The target here is a carrier domain-containing protein from Actinomycetes, and the binder is an antibody Fv, so there are two chains to follow, VH and VL. Carrier domains typically ferry chemical intermediates on a flexible arm attached to a conserved serine. Every structure and every effect below is computed from modelled interfaces; none of it is measured at the bench.

Target sequence: MITETAFIQIVRDELALPLAETDLENDFDKVVSWDSLHLLRLIAAVEKETGKRVSVGKLLSERSLRGIYTLLAA

Starting design, VH and VL: VH: EVQLVESGGGLIQPGGSLRLSCAASGLTIGNYDMSWVRQAPGKGLEWVSVIFRGGGTLYADSVKGRFTISRDNSKNTLYLQMNSLRAEDTAVYYCARGFLILASWGQGTLVTVSS VL: DIQMTQSPSSLSASVGDRVTITCQASQDYVGIFNWYQQKPGKAPKLLIYDASTLHTGVPSRFSGSGSGTDFTFTISSLQPEDIATYYCQQINVDGLTFGQGTRLEIK

The predicted pose of the binder on its target:
């Protein structure tokens, strides 16, 4: 199970998002640089860190990094 | 209703250039990843390129270095600049909304590359 | 590069038959897997995304399953309007690849 600290580190290290856009609570409609390539890179990094397969499709409906983390930590 | 309308196809000689356009209505293209997919006559589908919402791009190996995807958000239009065209580029070219899922597609525009 | 091998390349079946199409990725990957339908002279339509989730408005006779490298698409009871070519698709960080297609005919 990935910790929130590890997840935040992955977001900052792997996605190259502006720091203002890395707040876990931000709605993706307000994160103008967020795109589906960011989602795939995030998933690949989480799988590498945890060794656990992640379903991309389950994450497609999430509107924030918090939502993504919540599904990954469950 | 989402509508995607491709244009700019035609007959061109090998080595020539064309620019395809995809005019969108019912969506703001800058809010979505946008793709080009092509289909040679009687053949299967081949993905060509994507421009991501954030501005990044990817290309299929077969077109890398020759094709450039771009968009003009003020005109709500997606473009594909095709240079150094070859006979194997002959296809119907579709624009589609998305990358992970290609949910909305245009009707396509035919590009024929022939001597 | 991930290659998608789709089988069969064509098939003919009767109305009411169960139809099965398979697709195999050349290697495991981080990404998503989808199925599309293309009727003659038309643009493709999304049927199934993420291996098994039906797109809005798609009839329940269509289904998908699979994970890793092996994926299956099924029509539980073939209808005349299902005449089409069906494509599988994978998407990963390097791009996306379609299978070769399966042309389905009604005999």
């Amino acid at each position: 199970m990935i910790t929130e600290t590890a997840f935040i580190q992955i977001v900052r290290d792997e996605l190259a998002l502006p720091l203002a856009e890395t707040d876990l609570e931000n709605d993706f409609d307000k994160v103008v640089s967020w795109d589906s390539l960011h989602l795939l890179r995030l998933i690949a990094a989480v799988e590498k860190e945890t060794g656990k397969r992640v379903s991309v499709g389950k994450l497609l409906s999430e509107r924030s990094l918090r939502g993504i983390y919540t599904l990954l930590a469950a | 209703e989402v509508q995607l309308v491709e244009s700019g196809g035609g007959l061109i000689q090998p080595g020539g250039s064309l620019r395809l356009s995809c005019a969108a209505s019912g969506l703001t293209i800058g809010n979505y990843d946008m793709s080009w997919v092509r289909q040679a006559p009687g053949k299967g589908l081949e993905w060509v390129s994507v421009i991501f919402r954030g501005g990044g791009t990817l290309y299929a190996d077969s077109v890398k270095g020759r094709f450039t995807i771009s968009r003009d958000n003020s005109k709500n239009t997606l473009y594909l600049q095709m240079n150094s065209l070859r006979a194997e580029d002959t296809a119907v070219y579709y624009c589609a909304r998305g990358f992970l899922i290609l949910a909305s597609w245009g009707q396509g525009t035919l590009v024929t590359v022939s001597s | 590069d991930i290659q998608m091998t789709q089988s069969p390349s064509s098939l003919s079946a009767s109305v009411g038959d169960r139809v099965t199409i398979t697709c195999q990725a050349s290697q495991d990957y981080v990404g998503i897997f989808n199925w599309y339908q293309q009727k003659p002279g038309k643009a493709p339509k999304l049927l199934i995304y993420d291996a098994s989730t039906l797109h809005t408005g798609v009839p329940s006779r269509f289904s998908g399953s699979g994970s890793g490298t092996d994926f299956t698409f099924t029509i539980s009871s073939l209808q005349p309007e299902d005449i089409a070519t069906y494509y599988c698709q994978q998407i990963n960080v390097d791009g996306l690849t379609f299978g070769q297609g399966t042309r389905l005919e009604i005999k």

Numbering simply runs along each chain as shown, so don't expect Kabat positions.

In the starting model, VH sits over the target's loop at 31–36 and the start of the helix after it. VH Phe52 packs on target Asp35 and Leu37, VH Arg53 hydrogen-bonds to the backbone of target Phe28, Val31 and Trp34, and VH Leu100 packs on target Ser36 and Leu40. VH Asp33 hydrogen-bonds to target Ser36 but also sits near the like-charged target Asp35. VL covers the neighbouring helices and loop: Asp28 forms a salt bridge with target Arg53, Val30 packs on target Ile43 and Ala44, Ile32 on target Val56, Asp50 hydrogen-bonds to target Ser55 and packs on target Gly57, and Val93 packs on target Leu37 and Leu40.

Trial 1 makes two VH swaps, F52K in CDR-H2 and L100E in CDR-H3. If both are applied, binding is predicted to go down, and by a lot, so the start stays the current lead. Phe52 and Leu100 both pack on the target before the change; afterwards the model can't place either new side chain reliably. A likely reason is that charged groups replace two greasy ones where packing matters, though the pair can't be separated.

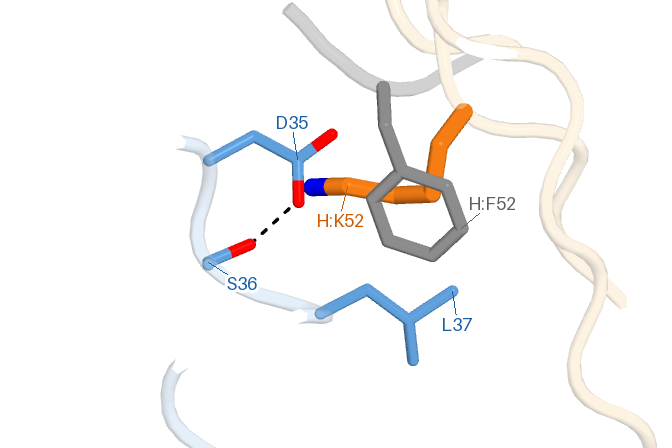
Close-up of VH F52K by target Asp35, Ser36 and Leu37, with the old side chain gray, the new one orange and the target's residues blue. Only one of the repeated predictions is pictured each time, with dashes for its possible hydrogen bonds; only those that persist from model to model count as bonds in the text.

Trial 2 combines VH G54S in CDR-H2 with VL T53L in CDR-L2. With both installed, the design is predicted to prove a superior binder, and it becomes the current lead. VH Gly54 only grazes the target's loop, whereas Ser54 packs on target Ser33 and Asp35 and hydrogen-bonds to Asp35. VL Leu53 adds just a light touch on target Gly57, where Thr53 has no lasting contact. Serine's small polar side chain plausibly suits the acidic Asp35, but the two swaps share the credit.

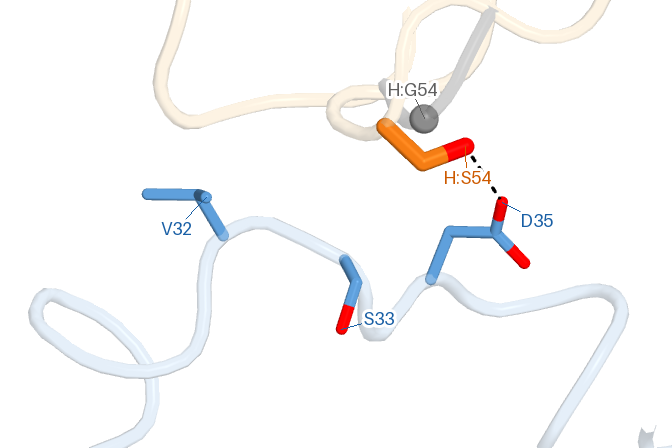
Close-up of VH G54S beside target Val32, Ser33 and Asp35.

Trial 3 is a single swap in CDR-L3, VL V93L. The result is a comparable predicted hit to the current lead, which stays put. Val93 packs on target Leu37 and Leu40; Leu93 keeps Leu40 and trades Leu37 for target Arg41. VL Tyr49 and Leu53 gain packing on target Gly57, while VH Arg53 loses its packing on target Trp34 and Asp35. One greasy side chain replaces another, so a near-even trade is a reasonable reading.

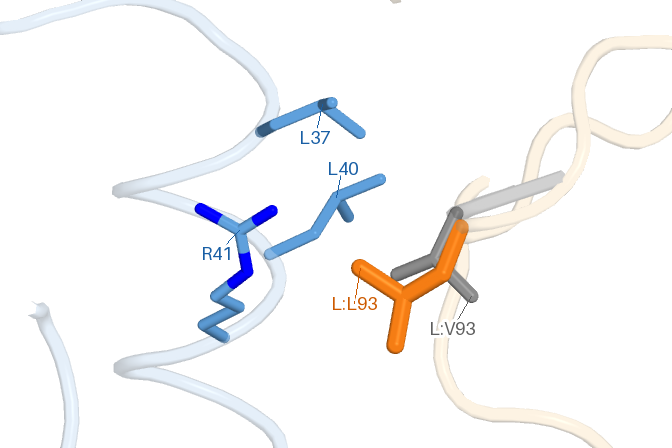
Close-up of VL V93L with target Leu37, Leu40 and Arg41.

Trial 4 is another single swap, VH R53K in CDR-H2. Relative to the current lead, it seems to disfavor complex formation in the model, a plain loss, and it isn't kept. Arg53 hydrogen-bonds to the backbone of target Phe28, Val31 and Trp34 and packs on Trp34 and Asp35. Lys53 keeps only the Phe28 bond and picks up a salt bridge with target Asp29. The positive charge survives, so the loss probably reflects lysine making fewer hydrogen bonds than arginine.

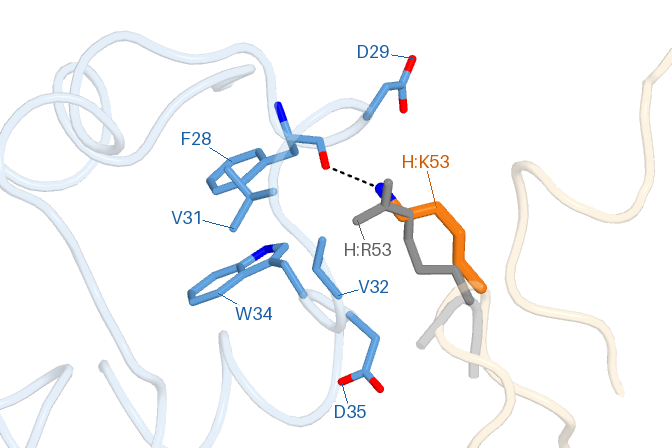
Close-up of VH R53K near target Phe28, Asp29, Val31, Val32, Trp34 and Asp35.

Trial 5 brings four swaps: VH S54A, and VL D28E, Y29Q and V93S. If they're applied together, predicted binding goes down sharply, and the current lead holds. Ala54 keeps some packing on target Ser33 but bonds to Asp35 only through its own backbone. VL Glu28 packs on target Arg53 without the salt bridge Asp28 makes, Gln29 grazes Arg53 much as Tyr29 does, and Ser93 has little left but a brush with target Leu40. Lost polar and greasy contacts both fit the drop, with no way to apportion it.

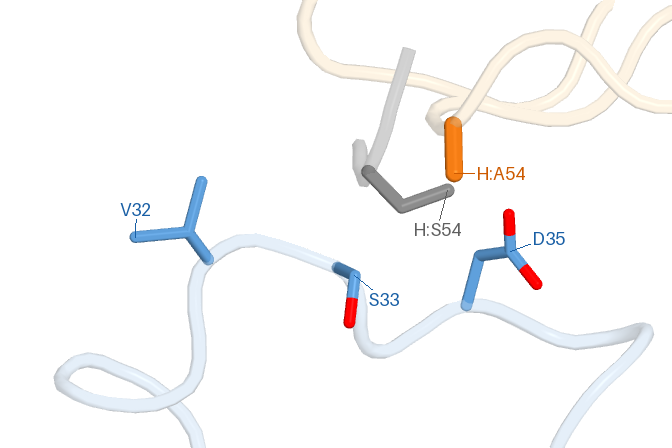
Close-up of VH S54A at target Val32, Ser33 and Asp35.

Trial 6 also carries four swaps: VH D33S and L100A, plus VL V30I and D50L. With these installed, the design is predicted to prove a far inferior binder, so nothing carries forward. Before, VH Asp33 hydrogen-bonds to target Ser36, VH Leu100 packs on Ser36 and Leu40, VL Val30 packs on Ile43, Ala44 and Arg53, and VL Asp50 bonds to the backbone of target Gly57. Afterwards none of the four positions has a trustworthy placement, so the contacts can't say which swap does the damage.

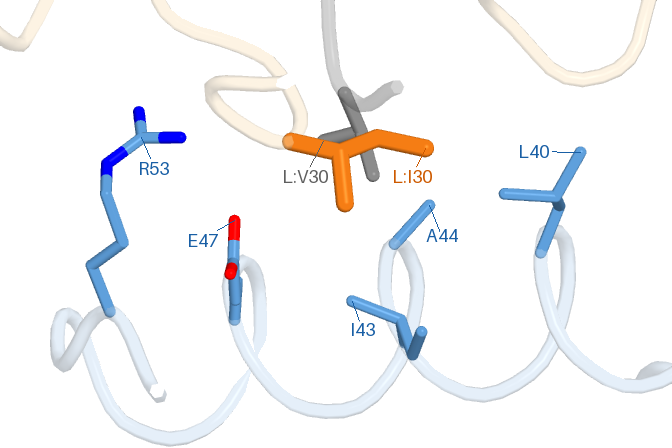
Close-up of VL V30I around target Leu40, Ile43, Ala44, Glu47 and Arg53.

Trial 7 pairs VH F99Y in CDR-H3 with VL D50Y in CDR-L2. The double swap is a much weaker predicted hit than the current lead, and it's dropped. Tyr99 still only skims target Ser36 and Leu40. VL Tyr50 moves its packing to target Val56 and Leu60 and gives up Asp50's hydrogen bond to the backbone of Gly57. VH Arg53 also loses its bond to Val31's backbone and its packing on Trp34 and Asp35. Bulk in place of a small acid may be the problem, but this trial alone doesn't prove it.

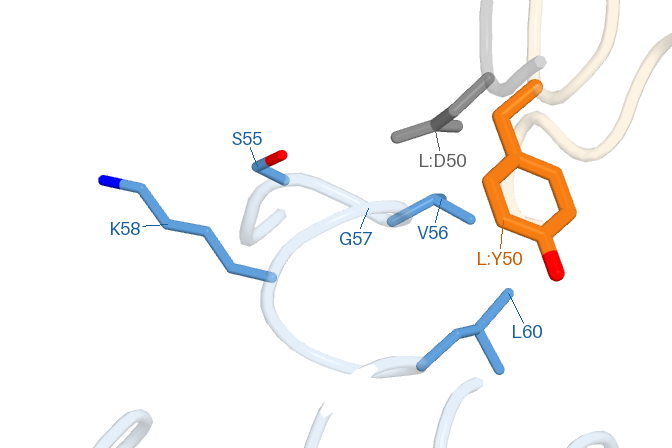
Close-up of VL D50Y over target Ser55, Val56, Gly57, Lys58 and Leu60.

Trial 8 tests VH S54N together with VL I32M in CDR-L1. Relative to the current lead, the pair seems to disfavor complex formation strongly in the model, and the lead is unchanged. Oddly, Asn54 keeps Ser54's packing on target Ser33 and Asp35 and the hydrogen bond to Asp35, and VL Met32 keeps target Val56 while adding Leu60. Some neighbouring packing disappears, including VH Arg53 on Asp35 and VL Tyr49 on Leu60, but the contacts don't really account for a drop this large.

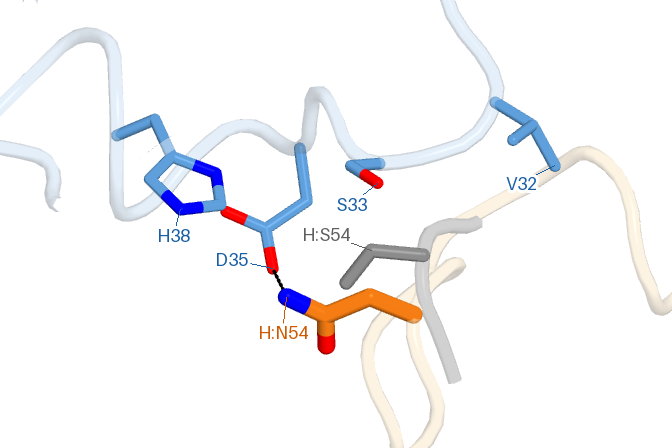
Close-up of VH S54N with target Val32, Ser33, Asp35 and His38.

Trial 9 takes VH F99Y by itself. If it's applied to the current lead, binding is predicted to go up, and the swap is carried forward. Phe99 barely reaches the target, while Tyr99 packs on target Ser36, and VH Phe52 now packs there too; VL Val30 loses its packing on target Arg53. Tyrosine keeps the aromatic ring and adds a polar group, which may suit a serine neighbour. Since trial 7 differs only by D50Y, it also points to D50Y as the harmful half there.

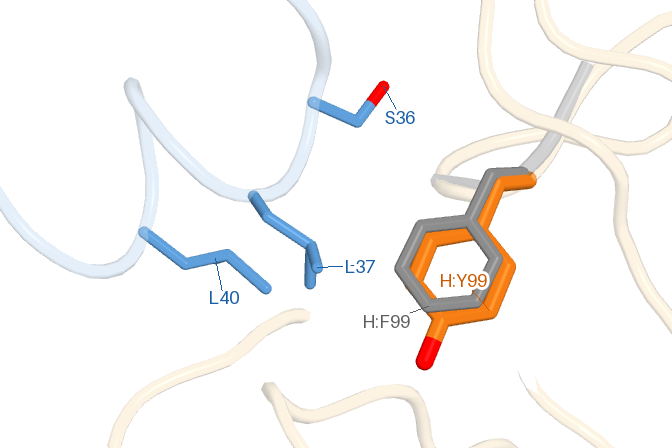
Close-up of VH F99Y facing target Ser36, Leu37 and Leu40.

Trial 10 mixes VH F52L with VL D28S, Y29W and I32M. With all four in place, the design is predicted to prove an inferior binder, a plain loss, and the current lead stays. VH Leu52 still packs on target Asp35 and Leu37 but lets go of Ser36. VL Ser28 loses the salt bridge with target Arg53, Trp29 packs on Ala44 and hydrogen-bonds to Glu47, and Met32 stays on Val56. Serine carries no charge to pair with Arg53, which may contribute, but the group can't be untangled.

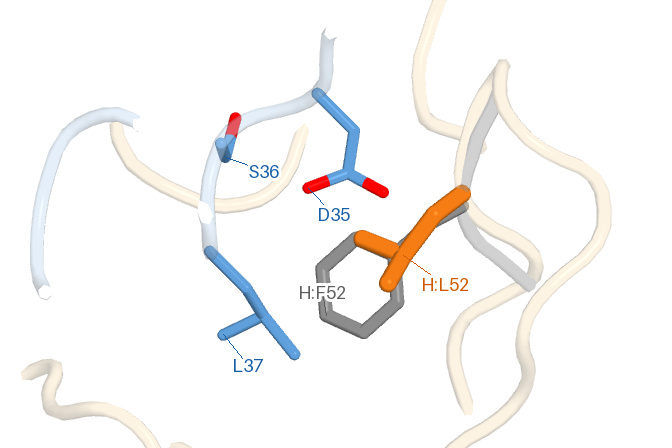
Close-up of VH F52L next to target Asp35, Ser36 and Leu37.

Trial 11 puts VL F33L and V93L together. It comes out as a comparable predicted hit to the current lead, so it isn't adopted. Residue 33 has no lasting target contact with either side chain. Leu93 again gives up target Leu37, keeps Leu40 and adds Arg41, while VH Asp33 gains a hydrogen bond to the backbone of target Ser36 and VL Leu53 packs on target Lys58. Keeping a greasy residue at 93 probably explains why so little changes.

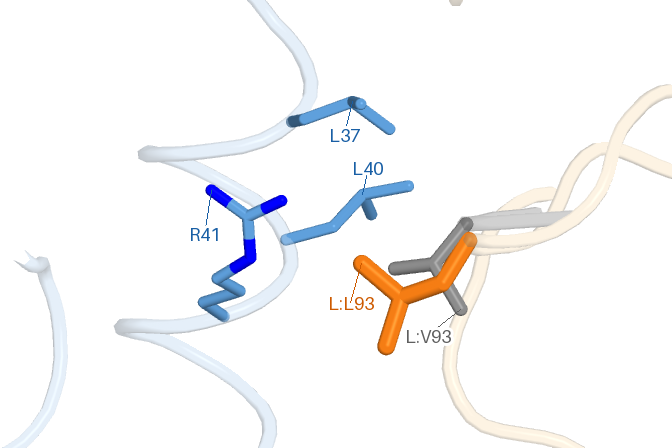
Close-up of VL V93L by target Leu37, Leu40 and Arg41.

Trial 12 swaps two VL positions, Y29L and V93I. Relative to the current lead, the pair seems to leave predicted complex formation unaffected, and the lead stays. Tyr29 only skims target Arg53, and Leu29 loses even that. Ile93 keeps target Leu37 and exchanges Leu40 for Arg41. Ile93 is as greasy as the valine it replaces, which fits a flat result.

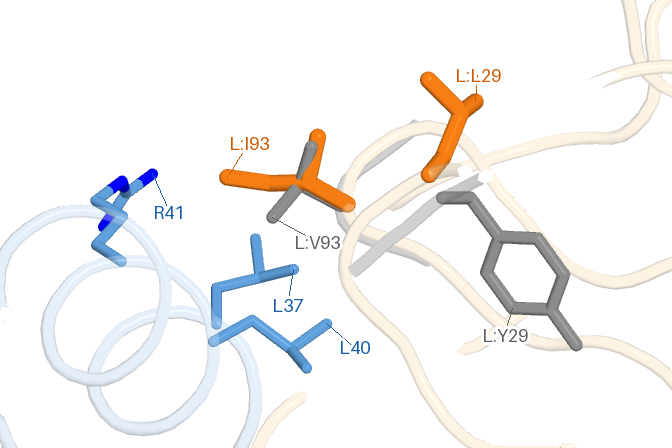
Close-up of VL V93I and Y29L near target Leu37, Leu40 and Arg41.

Trial 13 joins VH F52S to VL V30E. If both are applied, predicted binding goes down heavily, and neither is kept. Phe52 packs on target Asp35, Ser36 and Leu37, and VL Val30 on Ile43 and Ala44; the model loses a dependable position for both replacements. Polar serine and charged glutamate are poor stand-ins for greasy packing, which probably matters, though the blame can't be split.

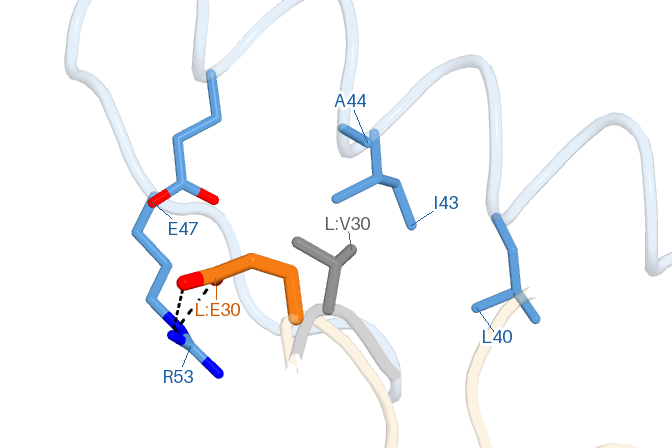
Close-up of VL V30E among target Leu40, Ile43, Ala44, Glu47 and Arg53.

Trial 14 stays entirely in VL, with V30A, I32V, D50E and L53I. With these installed, the design is predicted to prove a far inferior binder, and the current lead survives. The originals pack on target Ile43 and Ala44 (Val30), Val56 (Ile32) and Gly57 (Leu53), while Asp50 also hydrogen-bonds to Ser55 and to Gly57's backbone. All four swaps are chemically mild, yet none gets a credible placement. The contacts don't reveal which one matters; altered side-chain size is only a guess.

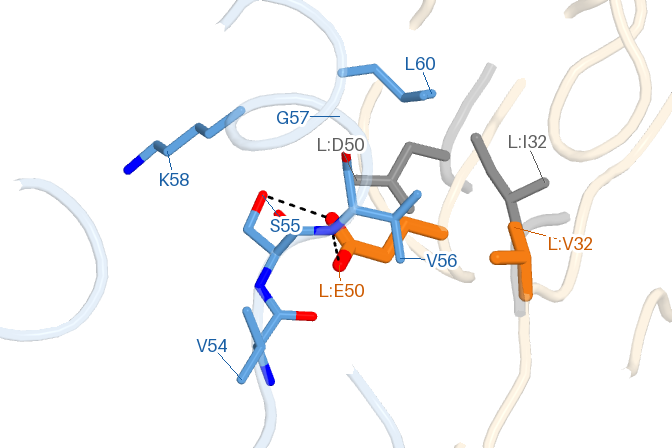
Close-up of VL D50E and I32V at target Val54, Ser55, Val56, Gly57, Lys58 and Leu60.

Trial 15 changes two VH neighbours, F52N and R53V. The pair is a much weaker predicted hit than the current lead and goes no further. Asn52 hydrogen-bonds to and packs on target Asp35 but gives up Ser36 and Leu37. Val53 packs on Asp35 and loses all three of Arg53's hydrogen bonds to the target's backbone. Valine's side chain can't hydrogen-bond, so that loss is a likely contributor, alongside the shed packing at 52.

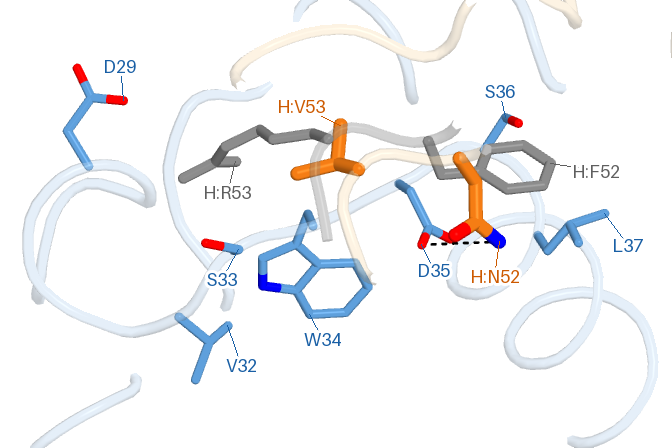
Close-up of VH R53V and F52N over target Asp29, Val32, Ser33, Trp34, Asp35, Ser36 and Leu37.

Trial 16 covers VH D33N and R53M plus VL Y49W and D50T. Relative to the current lead, the set seems to disfavor complex formation strongly in the model, and the lead stands. Lost from view are Asp33's bond to target Ser36, Arg53's backbone bonds, VL Tyr49's packing on Leu60 and Asp50's contacts with Ser55, Val56 and Gly57. No new side chain settles convincingly. Methionine can't replace arginine's charge or hydrogen bonding, but three other changes ride along.

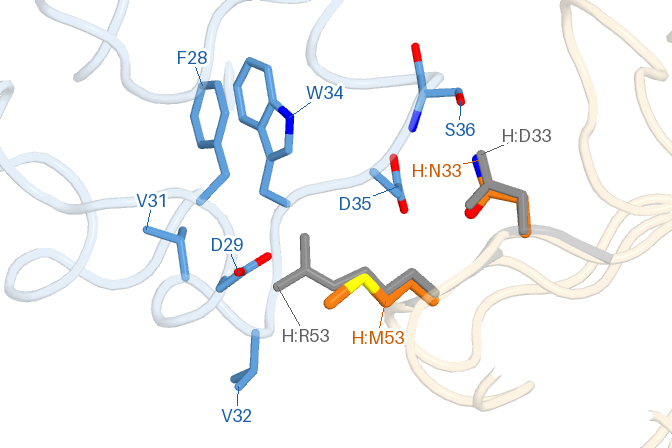
Close-up of VH R53M and D33N, laid onto the earlier design's pose, with target Phe28, Asp29, Val31, Val32, Trp34, Asp35 and Ser36.

Trial 17 combines VH I29V, F52L and G56S with VL I91S. If all four are applied, binding is predicted to go up, and the set becomes the current lead. VH Leu52 keeps target Asp35 and Leu37 but not Ser36. VH Ser56 and VL Ser91 now graze Asp35 and Leu40, where their predecessors have no lasting contact, and position 29 has none either way. VL Val30 regains packing on Arg53, yet Tyr49 loses Leu60 and Val93 loses Leu37. The contacts don't clearly explain the gain, and no single swap earns it.

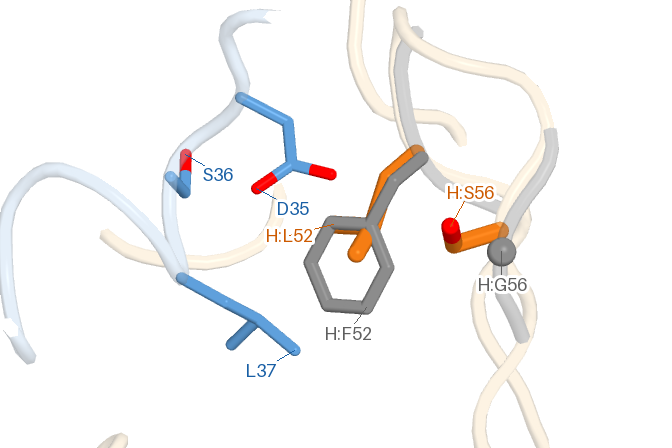
Close-up of VH F52L and G56S beside target Asp35, Ser36 and Leu37.

Trial 18 is VH N31R in CDR-H1. With it installed, the design is predicted to prove an equivalent binder, so the current lead stays. Asn31 has no lasting contact, while Arg31 forms a salt bridge with target Asp29. Meanwhile VL loses Tyr29's backbone hydrogen bond to target Arg53 and Val30's packing on it. The new charge pair may simply be offset by those losses.

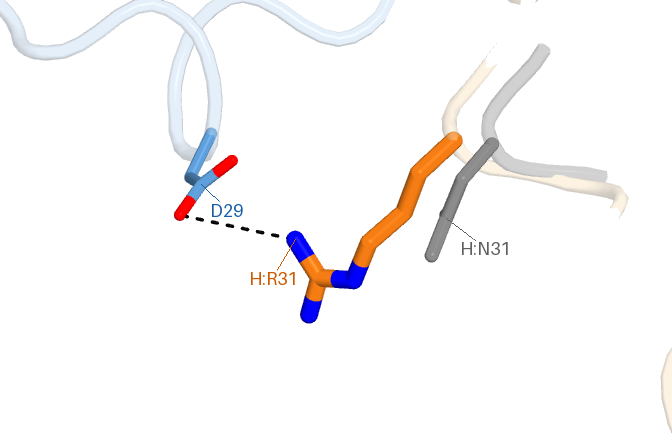
Close-up of VH N31R reaching target Asp29.

That leaves the design from trial 17 as the overall best, predicted to bind far better than the start. It carries VH I29V, F52L, G54S, G56S and F99Y, and VL T53L and I91S.

Best design, VH and VL: VH: EVQLVESGGGLIQPGGSLRLSCAASGLTVGNYDMSWVRQAPGKGLEWVSVILRSGSTLYADSVKGRFTISRDNSKNTLYLQMNSLRAEDTAVYYCARGYLILASWGQGTLVTVSS VL: DIQMTQSPSSLSASVGDRVTITCQASQDYVGIFNWYQQKPGKAPKLLIYDASLLHTGVPSRFSGSGSGTDFTFTISSLQPEDIATYYCQQSNVDGLTFGQGTRLEIK

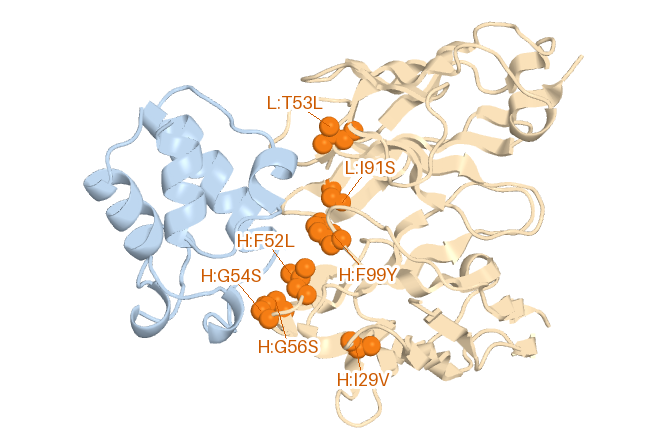
The whole final complex, with the target pale blue, the binder pale orange and the side chains that differ from the start shown as orange spheres.

So what does this target want? On the VH side, the predictions favor arginine at 53, reaching the backbone of target Phe28, Val31 and Trp34. Lysine alone loses ground there, and valine and methionine both sit in failing groups. Position 52 looks best greasy: Phe and Leu both appear in leads, though Leu also appears in a losing group, while Lys, Ser and Asn occur only in failures. Serine at 54 suits target Asp35, with its credit shared, and Tyr99 is the one gain isolated to a single swap. Keep Leu100 for target Ser36 and Leu40, and Asp33 for Ser36; their replacements fail only in company, so that advice is softer.

On the VL side, keep an acid of the right size at 28 to pair with target Arg53, and small Asp50 beside target Gly57. D50Y is the best-supported warning; the case against Glu, Leu and Thr at 50 is confounded. Val30 and Ile32 fill greasy spots by target Ile43, Ala44 and Val56, and every group that alters them loses. Position 93 is more forgiving: Val, Leu and Ile look interchangeable, while Ser appears only in a failing group. Above all, the predictions favor avoiding charge or extra polarity where the binder packs on greasy target residues, and not trading away Arg53's hydrogen bonds for a charge alone.